Nanobody substitutions against an HD/PDEase domain-containing protein

The target is an HD/PDEase domain-containing protein from a Gracilibacteria bacterium.

Target sequence: MTPIVKKAQEYALGIIQENCSHYPFHNVQHTTNVFHRTQKLAHEENLSPEDTEDLQIAALFHDTGFAKQYPKNEYIGARIAKNWLKKQNYPEDRIEKIENMIMATVLFATPNNLLEEIIQDADLDNLGRHDNFQSSKNLLKELRTIAKIDISDKKFFTFVYELLSVYQFHTFSGIKERRAKKLAYLEQITDYLISHDYEVPEIREEMQLRTIV

Starting nanobody, numbered sequentially rather than by an antibody scheme: QVQLQESGGGLVQAGDSLRLSCAASGRLSGIYAIGWFRQAPGKEREFVAGIRRIIGEKHYADFVKGRFTISRDNVKNTVYLQMNSLKPEDTAVYYCAATFSPFGLDKAEVYDYWGQGTQVTVSS

Co-folded model of the target and the binder:
Amino acid sequence: MTPIVKKAQEYALGIIQENCSHYPFHNVQHTTNVFHRTQKLAHEENLSPEDTEDLQIAALFHDTGFAKQYPKNEYIGARIAKNWLKKQNYPEDRIEKIENMIMATVLFATPNNLLEEIIQDADLDNLGRHDNFQSSKNLLKELRTIAKIDISDKKFFTFVYELLSVYQFHTFSGIKERRAKKLAYLEQITDYLISHDYEVPEIREEMQLRTIV
Amino acid sequence: QVQLQESGGGLVQAGDSLRLSCAASGRLSGIYAIGWFRQAPGKEREFVAGIRRIIGEKHYADFVKGRFTISRDNVKNTVYLQMNSLKPEDTAVYYCAATFSPFGLDKAEVYDYWGQGTQVTVSS
Repeated sequence: MTPIVKKAQEYALGIIQENCSHYPFHNVQHTTNVFHRTQKLAHEENLSPEDTEDLQIAALFHDTGFAKQYPKNEYIGARIAKNWLKKQNYPEDRIEKIENMIMATVLFATPNNLLEEIIQDADLDNLGRHDNFQSSKNLLKELRTIAKIDISDKKFFTFVYELLSVYQFHTFSGIKERRAKKLAYLEQITDYLISHDYEVPEIREEMQLRTIV
Repeated sequence: QVQLQESGGGLVQAGDSLRLSCAASGRLSGIYAIGWFRQAPGKEREFVAGIRRIIGEKHYADFVKGRFTISRDNVKNTVYLQMNSLKPEDTAVYYCAATFSPFGLDKAEVYDYWGQGTQVTVSS
């Protein structure tokens, strides 16, 4: 871990610990898990030391925007990272890469490069772990209690179904280590919707918007 | 950069119909939903209708039930608002907006990109 990454870890985790330690999903443990997963994926994808450093900084800052607001938190996190990195005299072109990686953590965003693919796989790693249903319930609790969103179980688990149906792990290790459990989770969510007499939606051909870009 | 451009506004009489268009361009990946909002003079911007990208689900504010229909053309990257049986109370600037958030879709503060607006005026 380079000196700048160690400083970023102290700063970014400090923000999250001070403001988000009580969040059921977007807490210090989540950011720590994403940070560790990006280190593993960066190694396995043979990233340069420079790209690894930028990716690690992006992972540490990606959720810092939750300290200020729940909607559009990724924009705030990118700005927090930019402002801090300017004070460290970090190169402007690398700051821009880091901002773009943080913006790639917006759900359903299409990644433009390997670094953005890696941070997405790391951020959505929970979908392919054995505790994925509990993680989803933690997010639902957070939406209701922190974000104050009045959302039904039906609407929430329909969203989970959308995410599982559309997201595909990009990296070799994401596919190898997480894809099978994610597919099993999709089956579990499908069964959940059916067992509660909820509609299982068809995924529409809105993929035109994604492919046209 | 996402750009949204509304068109189709104008002056009409009560009972008339109008069709608004919202042309989307730029980097559209990650957009979860597109919505229509309106703002009358001296009032807050309010939700009219929205459409989710992936499953195509449509949502309407209570005041427009049965009169307005939202739709889209994915080839043209355009969202439409068909407004029928217009009333003087529908007079407002109508805005197209896009959001990355899957939650709170009837709330203006969750929308990331906004068009310039198009004026709709309904006379008696």

All structures and effects on binding described here are computed predictions, not measurements.

The first step makes Gly30Ser and Ser101Trp in the binder. Gly30, in CDR1, shares a backbone hydrogen bond with target Phe108, while Ser101, in CDR3, has no steady partner. Predicted binding after the pair is about unchanged, and the starting design remains the parent. Ser30 only grazes target Phe108 and Ala109, and Trp101 packs against target Tyr70 and Pro71, so a loss and a gain may cancel.

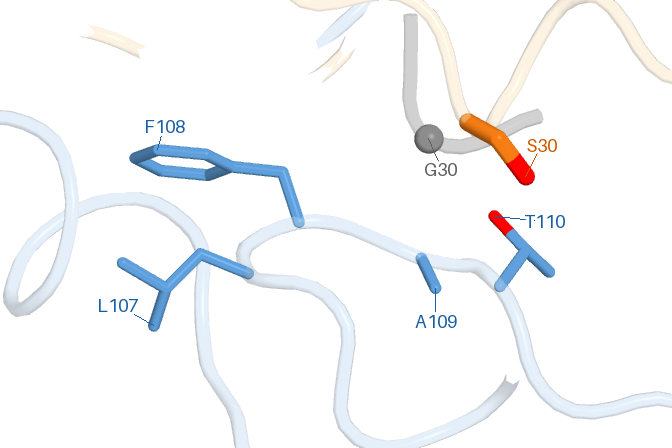
Gly30Ser beside target Leu107, Phe108, Ala109 and Thr110, with the old side chain gray, the new one orange and target residues blue. Here and below, any dashes link polar atoms that lie close in one sampled model; a bond that most other predictions lack is treated as absent in the text.

Next come Ser29Ala in CDR1 and Val110Leu in CDR3. Ser29 brushes target Phe108, Ala109 and Thr110, and Val110 brushes target Pro71 and Lys72. Predicted affinity goes sharply down. The variant has no reliable docking position, which such light contacts do not explain.

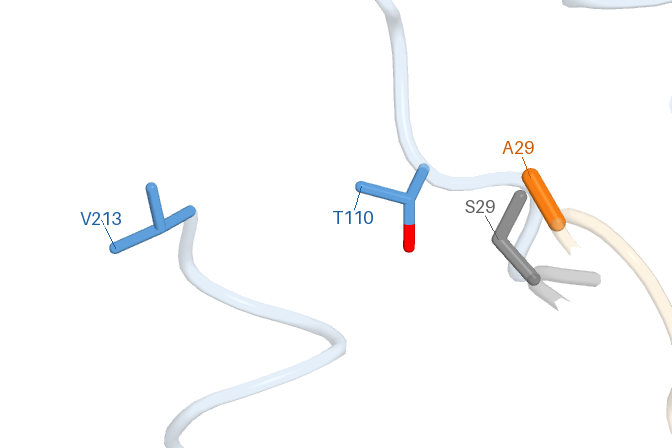
Ser29Ala with target Thr110 and Val213.

Gly30Val, Phe100Met and Phe103Lys follow. Besides the backbone bond at Gly30, these involve two CDR3 rings: Phe100 rests on target Val106, and Phe103 on target Leu143, Ile149, Ile151 and Phe159. Given all three, the binder is expected to bind far worse. No convincing complex emerges. Putting a charged lysine in that hydrophobic patch is a plausible cause, though it is not tested alone.

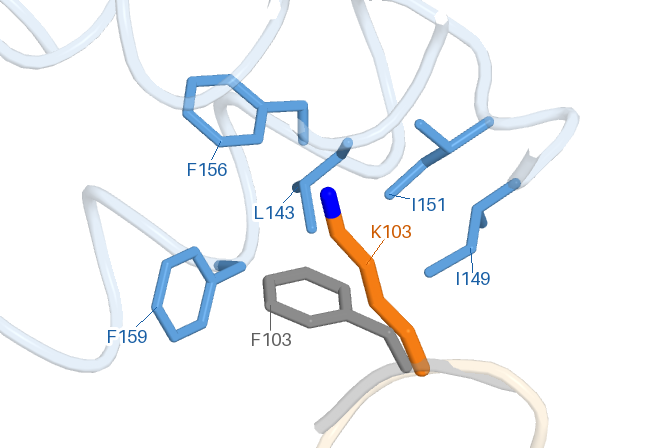
Phe103Lys laid onto the parent's pose, with target Leu143, Ile149, Ile151 and Phe159.

The next step combines Arg27Gln, Gly30Ile and Ile54Lys. Arg27 hydrogen-bonds to target Asn112, near Gly30's partner Phe108. Ile54, in CDR2, packs against target Phe108, Val166 and Ile203 and pairs its backbone with target Arg204. With the parent as baseline, the set greatly lowers predicted affinity. The binder's placement becomes uncertain, perhaps because lysine meets a largely nonpolar site while isoleucine crowds the space at position 30.

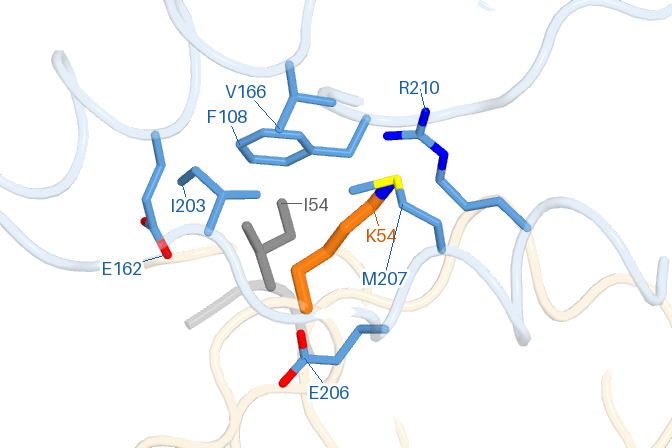
Ile54Lys laid onto the parent's pose, with target Phe108, Glu162, Val166 and Ile203.

Leu28Val and Tyr113Lys are tried with Gly30Ser. Of the old residues, only Gly30 holds a steady contact, with target Phe108. Modelled binding after these substitutions is reduced, with no dependable pose. Ser30 was tolerated alongside Trp101, so the other two changes or the missing tryptophan may matter; the contacts cannot say which.

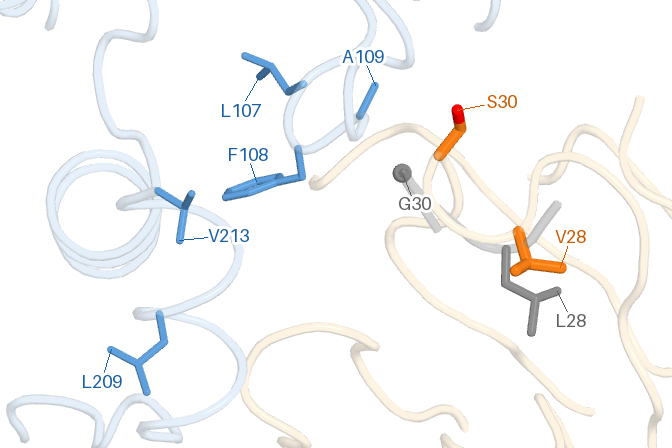
Gly30Ser and Leu28Val with target Leu107, Phe108, Ala109 and Val213.

Another step brings Ser29Gly, Gly56Arg and Ser101Trp. Ser29 skims the target's Phe108 to Thr110 loop, Gly56 in CDR2 skims target Arg204, and Ser101 has no lasting contact. Predicted affinity goes up, and this variant becomes the parent.

Arg56 forms a salt bridge and a backbone hydrogen bond with target Glu202, despite lying near the like-charged target Arg204. Binder Arg52 and Arg53 gain backbone hydrogen bonds to that same arginine. Trp101 packs on target Tyr70 and Leu143, and Gly29 just reaches target Thr110. Firmer anchoring of CDR2 probably contributes, although the credit cannot be divided.

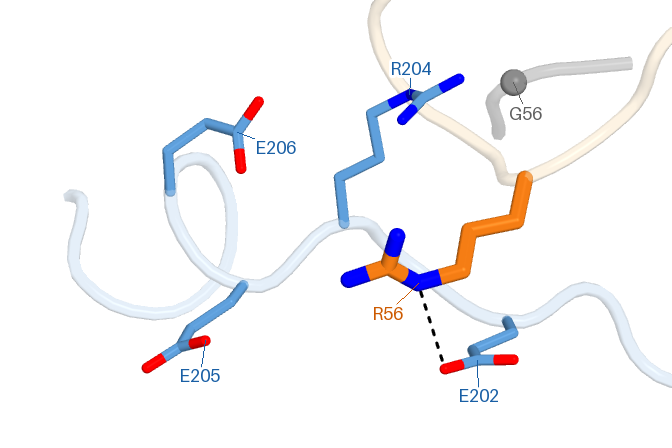
Gly56Arg with target Glu202, Arg204, Glu205 and Glu206.

Ile54Leu, Ile55Thr and Arg56Pro then alter CDR2 together. Ile54 now packs on target Phe108, Glu162 and Val166, Ile55 on target Glu162, Pro201 and Glu202, and Arg56 bridges to Glu202. With these changes the binder is predicted to bind worse. Leu54 trades target Glu162 for Met207, and the smaller Thr55 loses target Pro201 and Glu202. Pro56 still touches Glu202, but it has neither a charge nor a backbone NH, which likely costs both polar links.

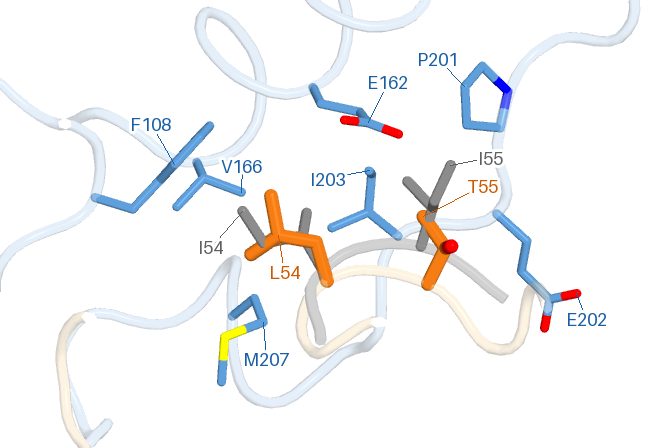
Ile54Leu and Ile55Thr with target Phe108, Glu162, Val166, Pro201 and Met207.

The following step is Arg52His, Arg53Ser and Phe103Leu. Arg52 forms a salt bridge with target Glu162, Arg53 packs on target Met207, and Phe103 occupies the patch around target Leu143. Relative to the parent, the trio lowers computed affinity by a wide margin. The model finds no trustworthy arrangement. Shortening both arginines and removing the ring may weaken two anchors at once.

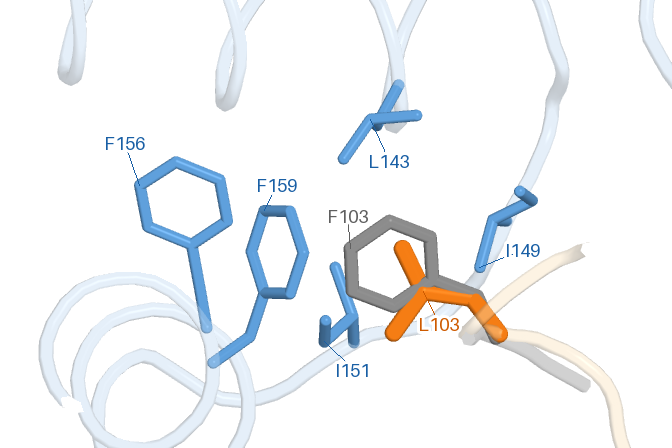
Phe103Leu with target Leu143, Ile149, Ile151 and Phe159.

Gly30Asp, Trp101Met and Phe103Pro come next. In this parent Gly30 lightly touches target Leu107, Phe108 and Ala109, Trp101 lies on target Tyr70 and Leu143, and Phe103 sits in its hydrophobic patch. Predicted binding afterward is greatly reduced, and the docking is unresolved. CDR3 gives up two aromatic surfaces while CDR1 brings a charge toward nonpolar residues, and either could be costly.

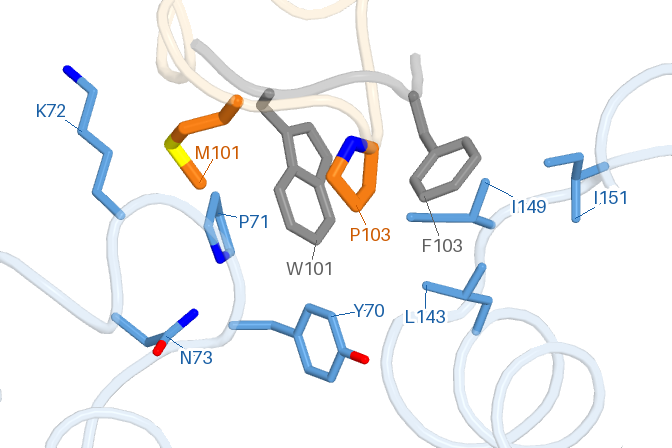
Phe103Pro and Trp101Met with target Tyr70, Pro71, Leu143, Ile149 and Ile151.

Gly29Ser is then combined with Tyr32Leu and Arg52Gly. Gly29 grazes target Thr110. Tyr32, in CDR1, packs on target Phe108 and hydrogen-bonds to target Glu162, the salt-bridge partner of Arg52. Expected affinity drops steeply, with no credible pose. The starting design already had Ser29, so the likelier cause is the removal of both polar partners of Glu162.

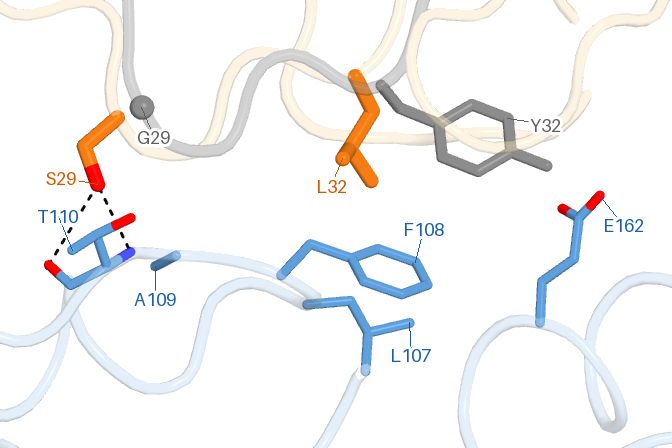
Tyr32Leu and Gly29Ser with target Phe108, Thr110 and Glu162.

The next substitutions are Arg53Asp, Ile54Gly and Trp101Leu. The old side chains touch target Met207, the target's Phe108 and Val166 site, and target Tyr70 and Leu143, respectively. The resulting binder is predicted to bind much worse. It cannot be placed with confidence, possibly because packing is stripped from two loops, with glycine leaving the site at position 54 empty.

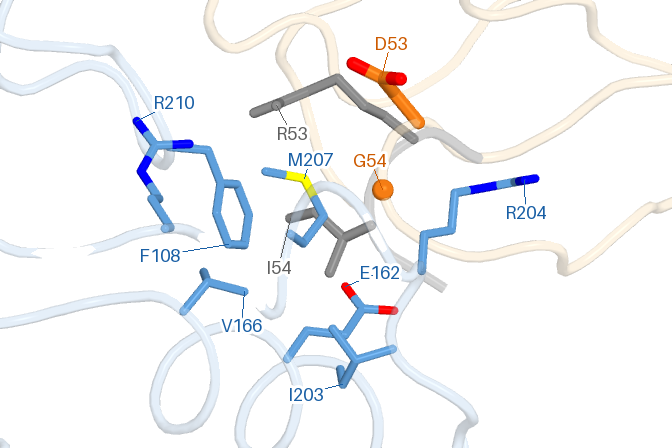
Ile54Gly and Arg53Asp laid onto the parent's pose, with target Phe108, Val166, Arg204, Met207 and Arg210.

Gly29His, Ile54Val and Pro102Phe make up another step. Gly29 lies by target Thr110, Ile54 against target Phe108, Glu162 and Val166, and Pro102, in CDR3, against target Phe159. Compared with the parent, they cut predicted affinity heavily. No clear binding mode appears. Valine may underfill its site, and the new rings at 29 and 102 may distort their loops.

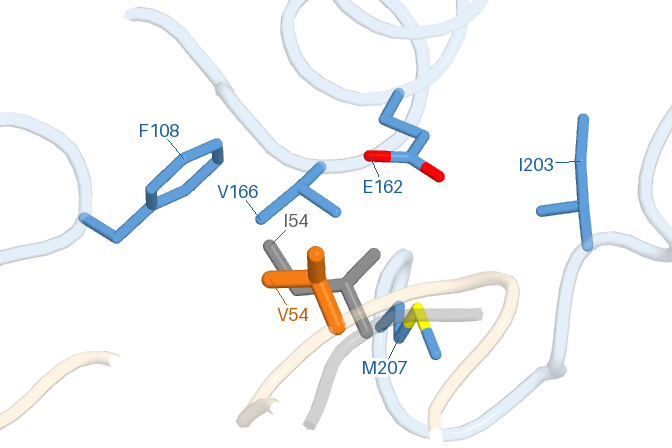
Ile54Val with target Phe108, Glu162, Val166, Ile203 and Met207.

Ile54Leu returns, paired with Arg56Gly. Ile54 pairs its backbone with target Arg204, and Arg56 holds target Glu202. Computed binding after the pair is reduced. Leu54 keeps the same packing partners, but Gly56 has no steady contact, and binder residues 52 through 55 all lose their backbone hydrogen bonds to Arg204. This suggests that Arg56 helps hold the whole loop in place, though leucine may share responsibility.

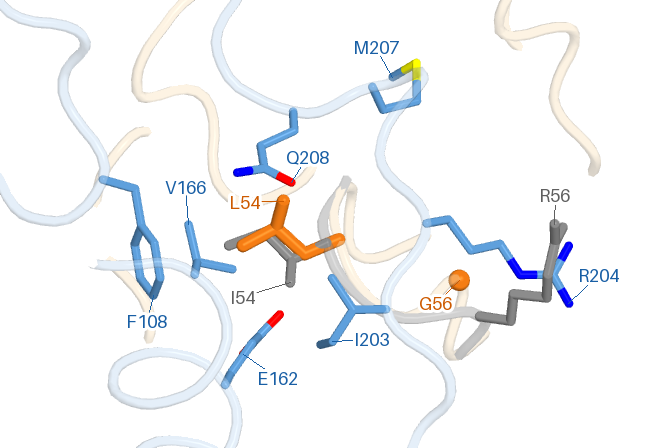
Ile54Leu and Arg56Gly with target Phe108, Glu162, Val166 and Arg204.

Leu28Ile and Ile55Asp follow. Leu28 has no regular partner, whereas Ile55 packs on target Glu162, Pro201 and Glu202 and makes a backbone hydrogen bond to target Arg204. Predicted affinity falls a long way. Ile28 also stays clear of the target, while Asp55 loses the isoleucine's contacts and puts a negative charge near Glu162. Repulsion probably unsettles its neighbours, as binder Tyr32, Arg52 and Ile54 lose contacts too.

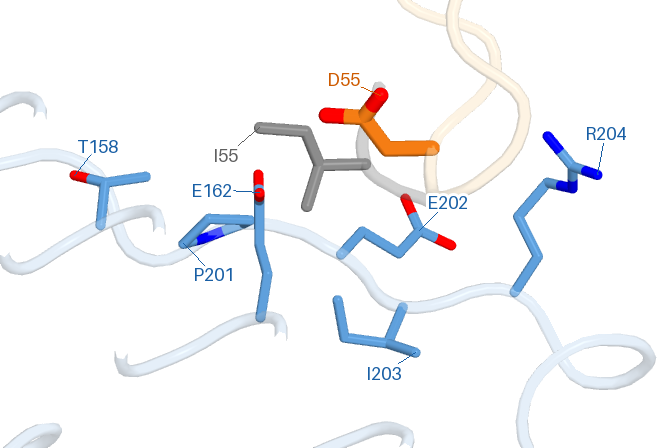
Ile55Asp with target Glu162, Pro201, Glu202 and Arg204.

The next step makes Gly30Ala and Phe100Ser. Gly30 brushes target Leu107 to Ala109, and Phe100 packs on target Val106. Given both, the binder is expected to bind better, and the pair is carried forward. Ala30 packs on target Ala109, and binder Gly29 gains a backbone hydrogen bond with target Thr110. Ser100 only skims target Val106 and Leu107, so the ring appears dispensable here. A methyl at 30 and less bulk at 100 may together let CDR1 settle against this target loop.

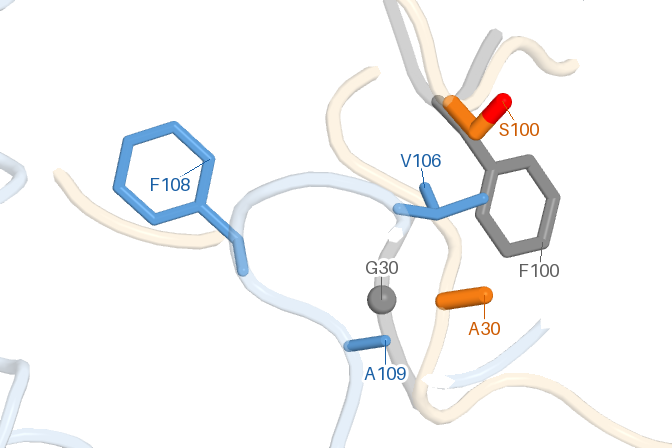
Gly30Ala and Phe100Ser with target Val106, Phe108 and Ala109.

Arg53Ser, Ile54Leu and Ile55Leu are applied to this parent. Arg53 now hydrogen-bonds to the backbone of target Phe108 and packs on target Met207. Ile54 contacts target Phe108, Glu162, Val166 and Met207, and Ile55 contacts target Glu162, Pro201 and Glu202. Against that baseline, the substitutions lower predicted affinity severely.

Ser53 loses both side-chain contacts, Leu54 keeps only Phe108 and Met207, and Leu55 swaps target Glu202 for Ile203. Backbone hydrogen bonds to the target disappear at binder positions 29, 52, 54, 55 and 56. Side-chain shape seems to matter here as well as hydrophobicity, though the loss of Arg53 confounds the comparison.

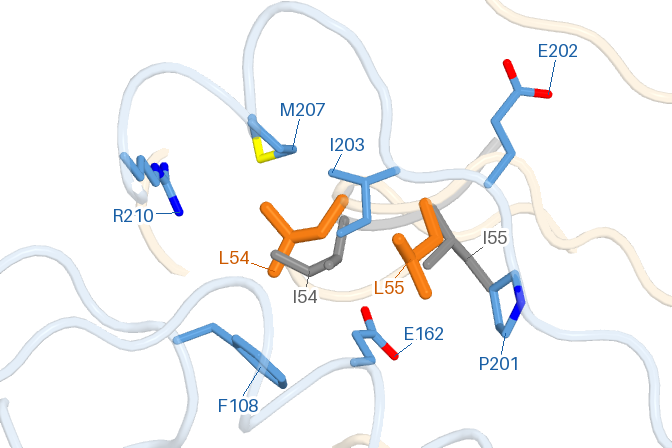
Ile54Leu and Ile55Leu with target Phe108, Glu162, Pro201, Ile203 and Met207.

Ile54Phe is tried with the CDR3 substitutions Gly104Glu and Asp112Ala. Ile54 sits among target Phe108, Glu162, Val166 and Met207, Gly104 has no steady contact, and Asp112 forms a salt bridge with target Lys72. Predicted binding after the three is greatly improved, making this the new parent.

Phe54 keeps the same partners and the backbone bond to target Arg204, and its larger ring may fill the site more completely. Glu104 packs on target Ile149, Ala112 still touches Lys72 without the salt bridge, and binder Arg53 gains a hydrogen bond to target Thr110. Ala30 and Trp101 each give up some packing. None of the three substitutions is isolated, so the gain belongs to the set.

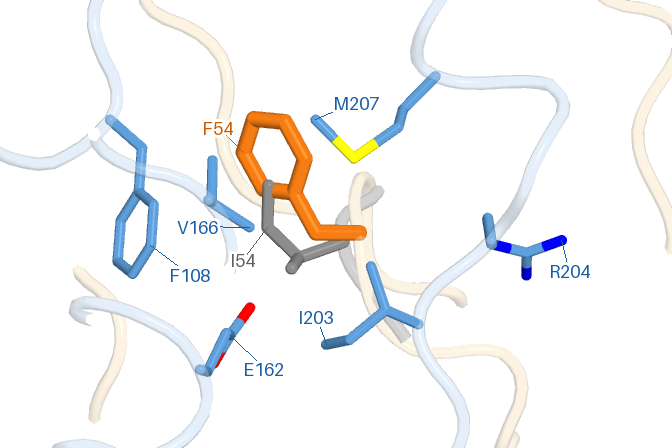
Ile54Phe with target Phe108, Glu162, Val166, Arg204 and Met207.

Gly29Tyr, Tyr32Arg and Ser100Lys follow. Gly29 pairs its backbone with target Thr110, Tyr32 engages target Phe108 and Glu162, and Ser100 grazes target Val106 and Leu107. Modelled affinity goes far down, and no pose is well supported. Bulk at 29, loss of the ring at 32 and added charge near nonpolar residues could each contribute.

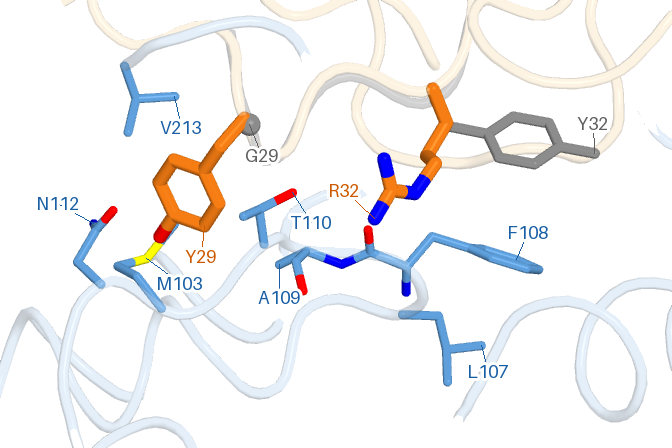
Gly29Tyr and Tyr32Arg laid onto the parent's pose, with target Leu107, Phe108, Ala109 and Thr110.

The best design overall carries Ser29Gly, Gly30Ala, Ile54Phe, Gly56Arg, Phe100Ser, Ser101Trp, Gly104Glu and Asp112Ala. It has a confidently modelled interface and is predicted to bind far better than the starting nanobody.

Final sequence: QVQLQESGGGLVQAGDSLRLSCAASGRLGAIYAIGWFRQAPGKEREFVAGIRRFIREKHYADFVKGRFTISRDNVKNTVYLQMNSLKPEDTAVYYCAATSWPFELDKAEVYAYWGQGTQVTVSS

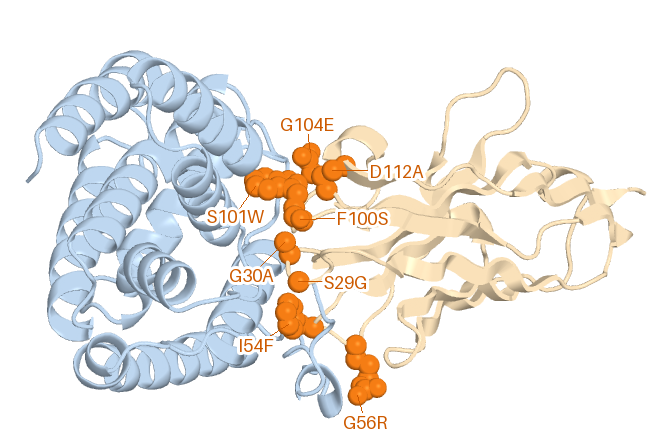
The whole final complex, with the target pale blue, the binder pale orange and side chains that differ from the start as orange spheres.

The predictions favor a binder whose CDR2 backbone hydrogen-bonds along target Glu202 and Arg204. Within that loop they favor arginines at 52 and 53, phenylalanine at 54 against target Phe108, Val166 and Met207, isoleucine at 55 against target Pro201, and arginine at 56 to pair with Glu202. In CDR1 they favor glycine at 29 and alanine at 30, with Tyr32 spanning target Phe108 and Glu162. In CDR3 they favor Trp101 on target Tyr70 and Pro71, Pro102 on target Phe159, and Phe103 against target Leu143, Ile151 and Phe159. Serine at 100, glutamate at 104 and alanine at 112 fit this arrangement.

The predictions disfavor bulky residues at binder positions 29 and 30, negative charge at 55, leucine or smaller residues at 54, lysine at 54 or 103, and loss of the rings at 32, 101 and 103. Because every step changes several residues, these preferences are firmer for the combinations than for any single position.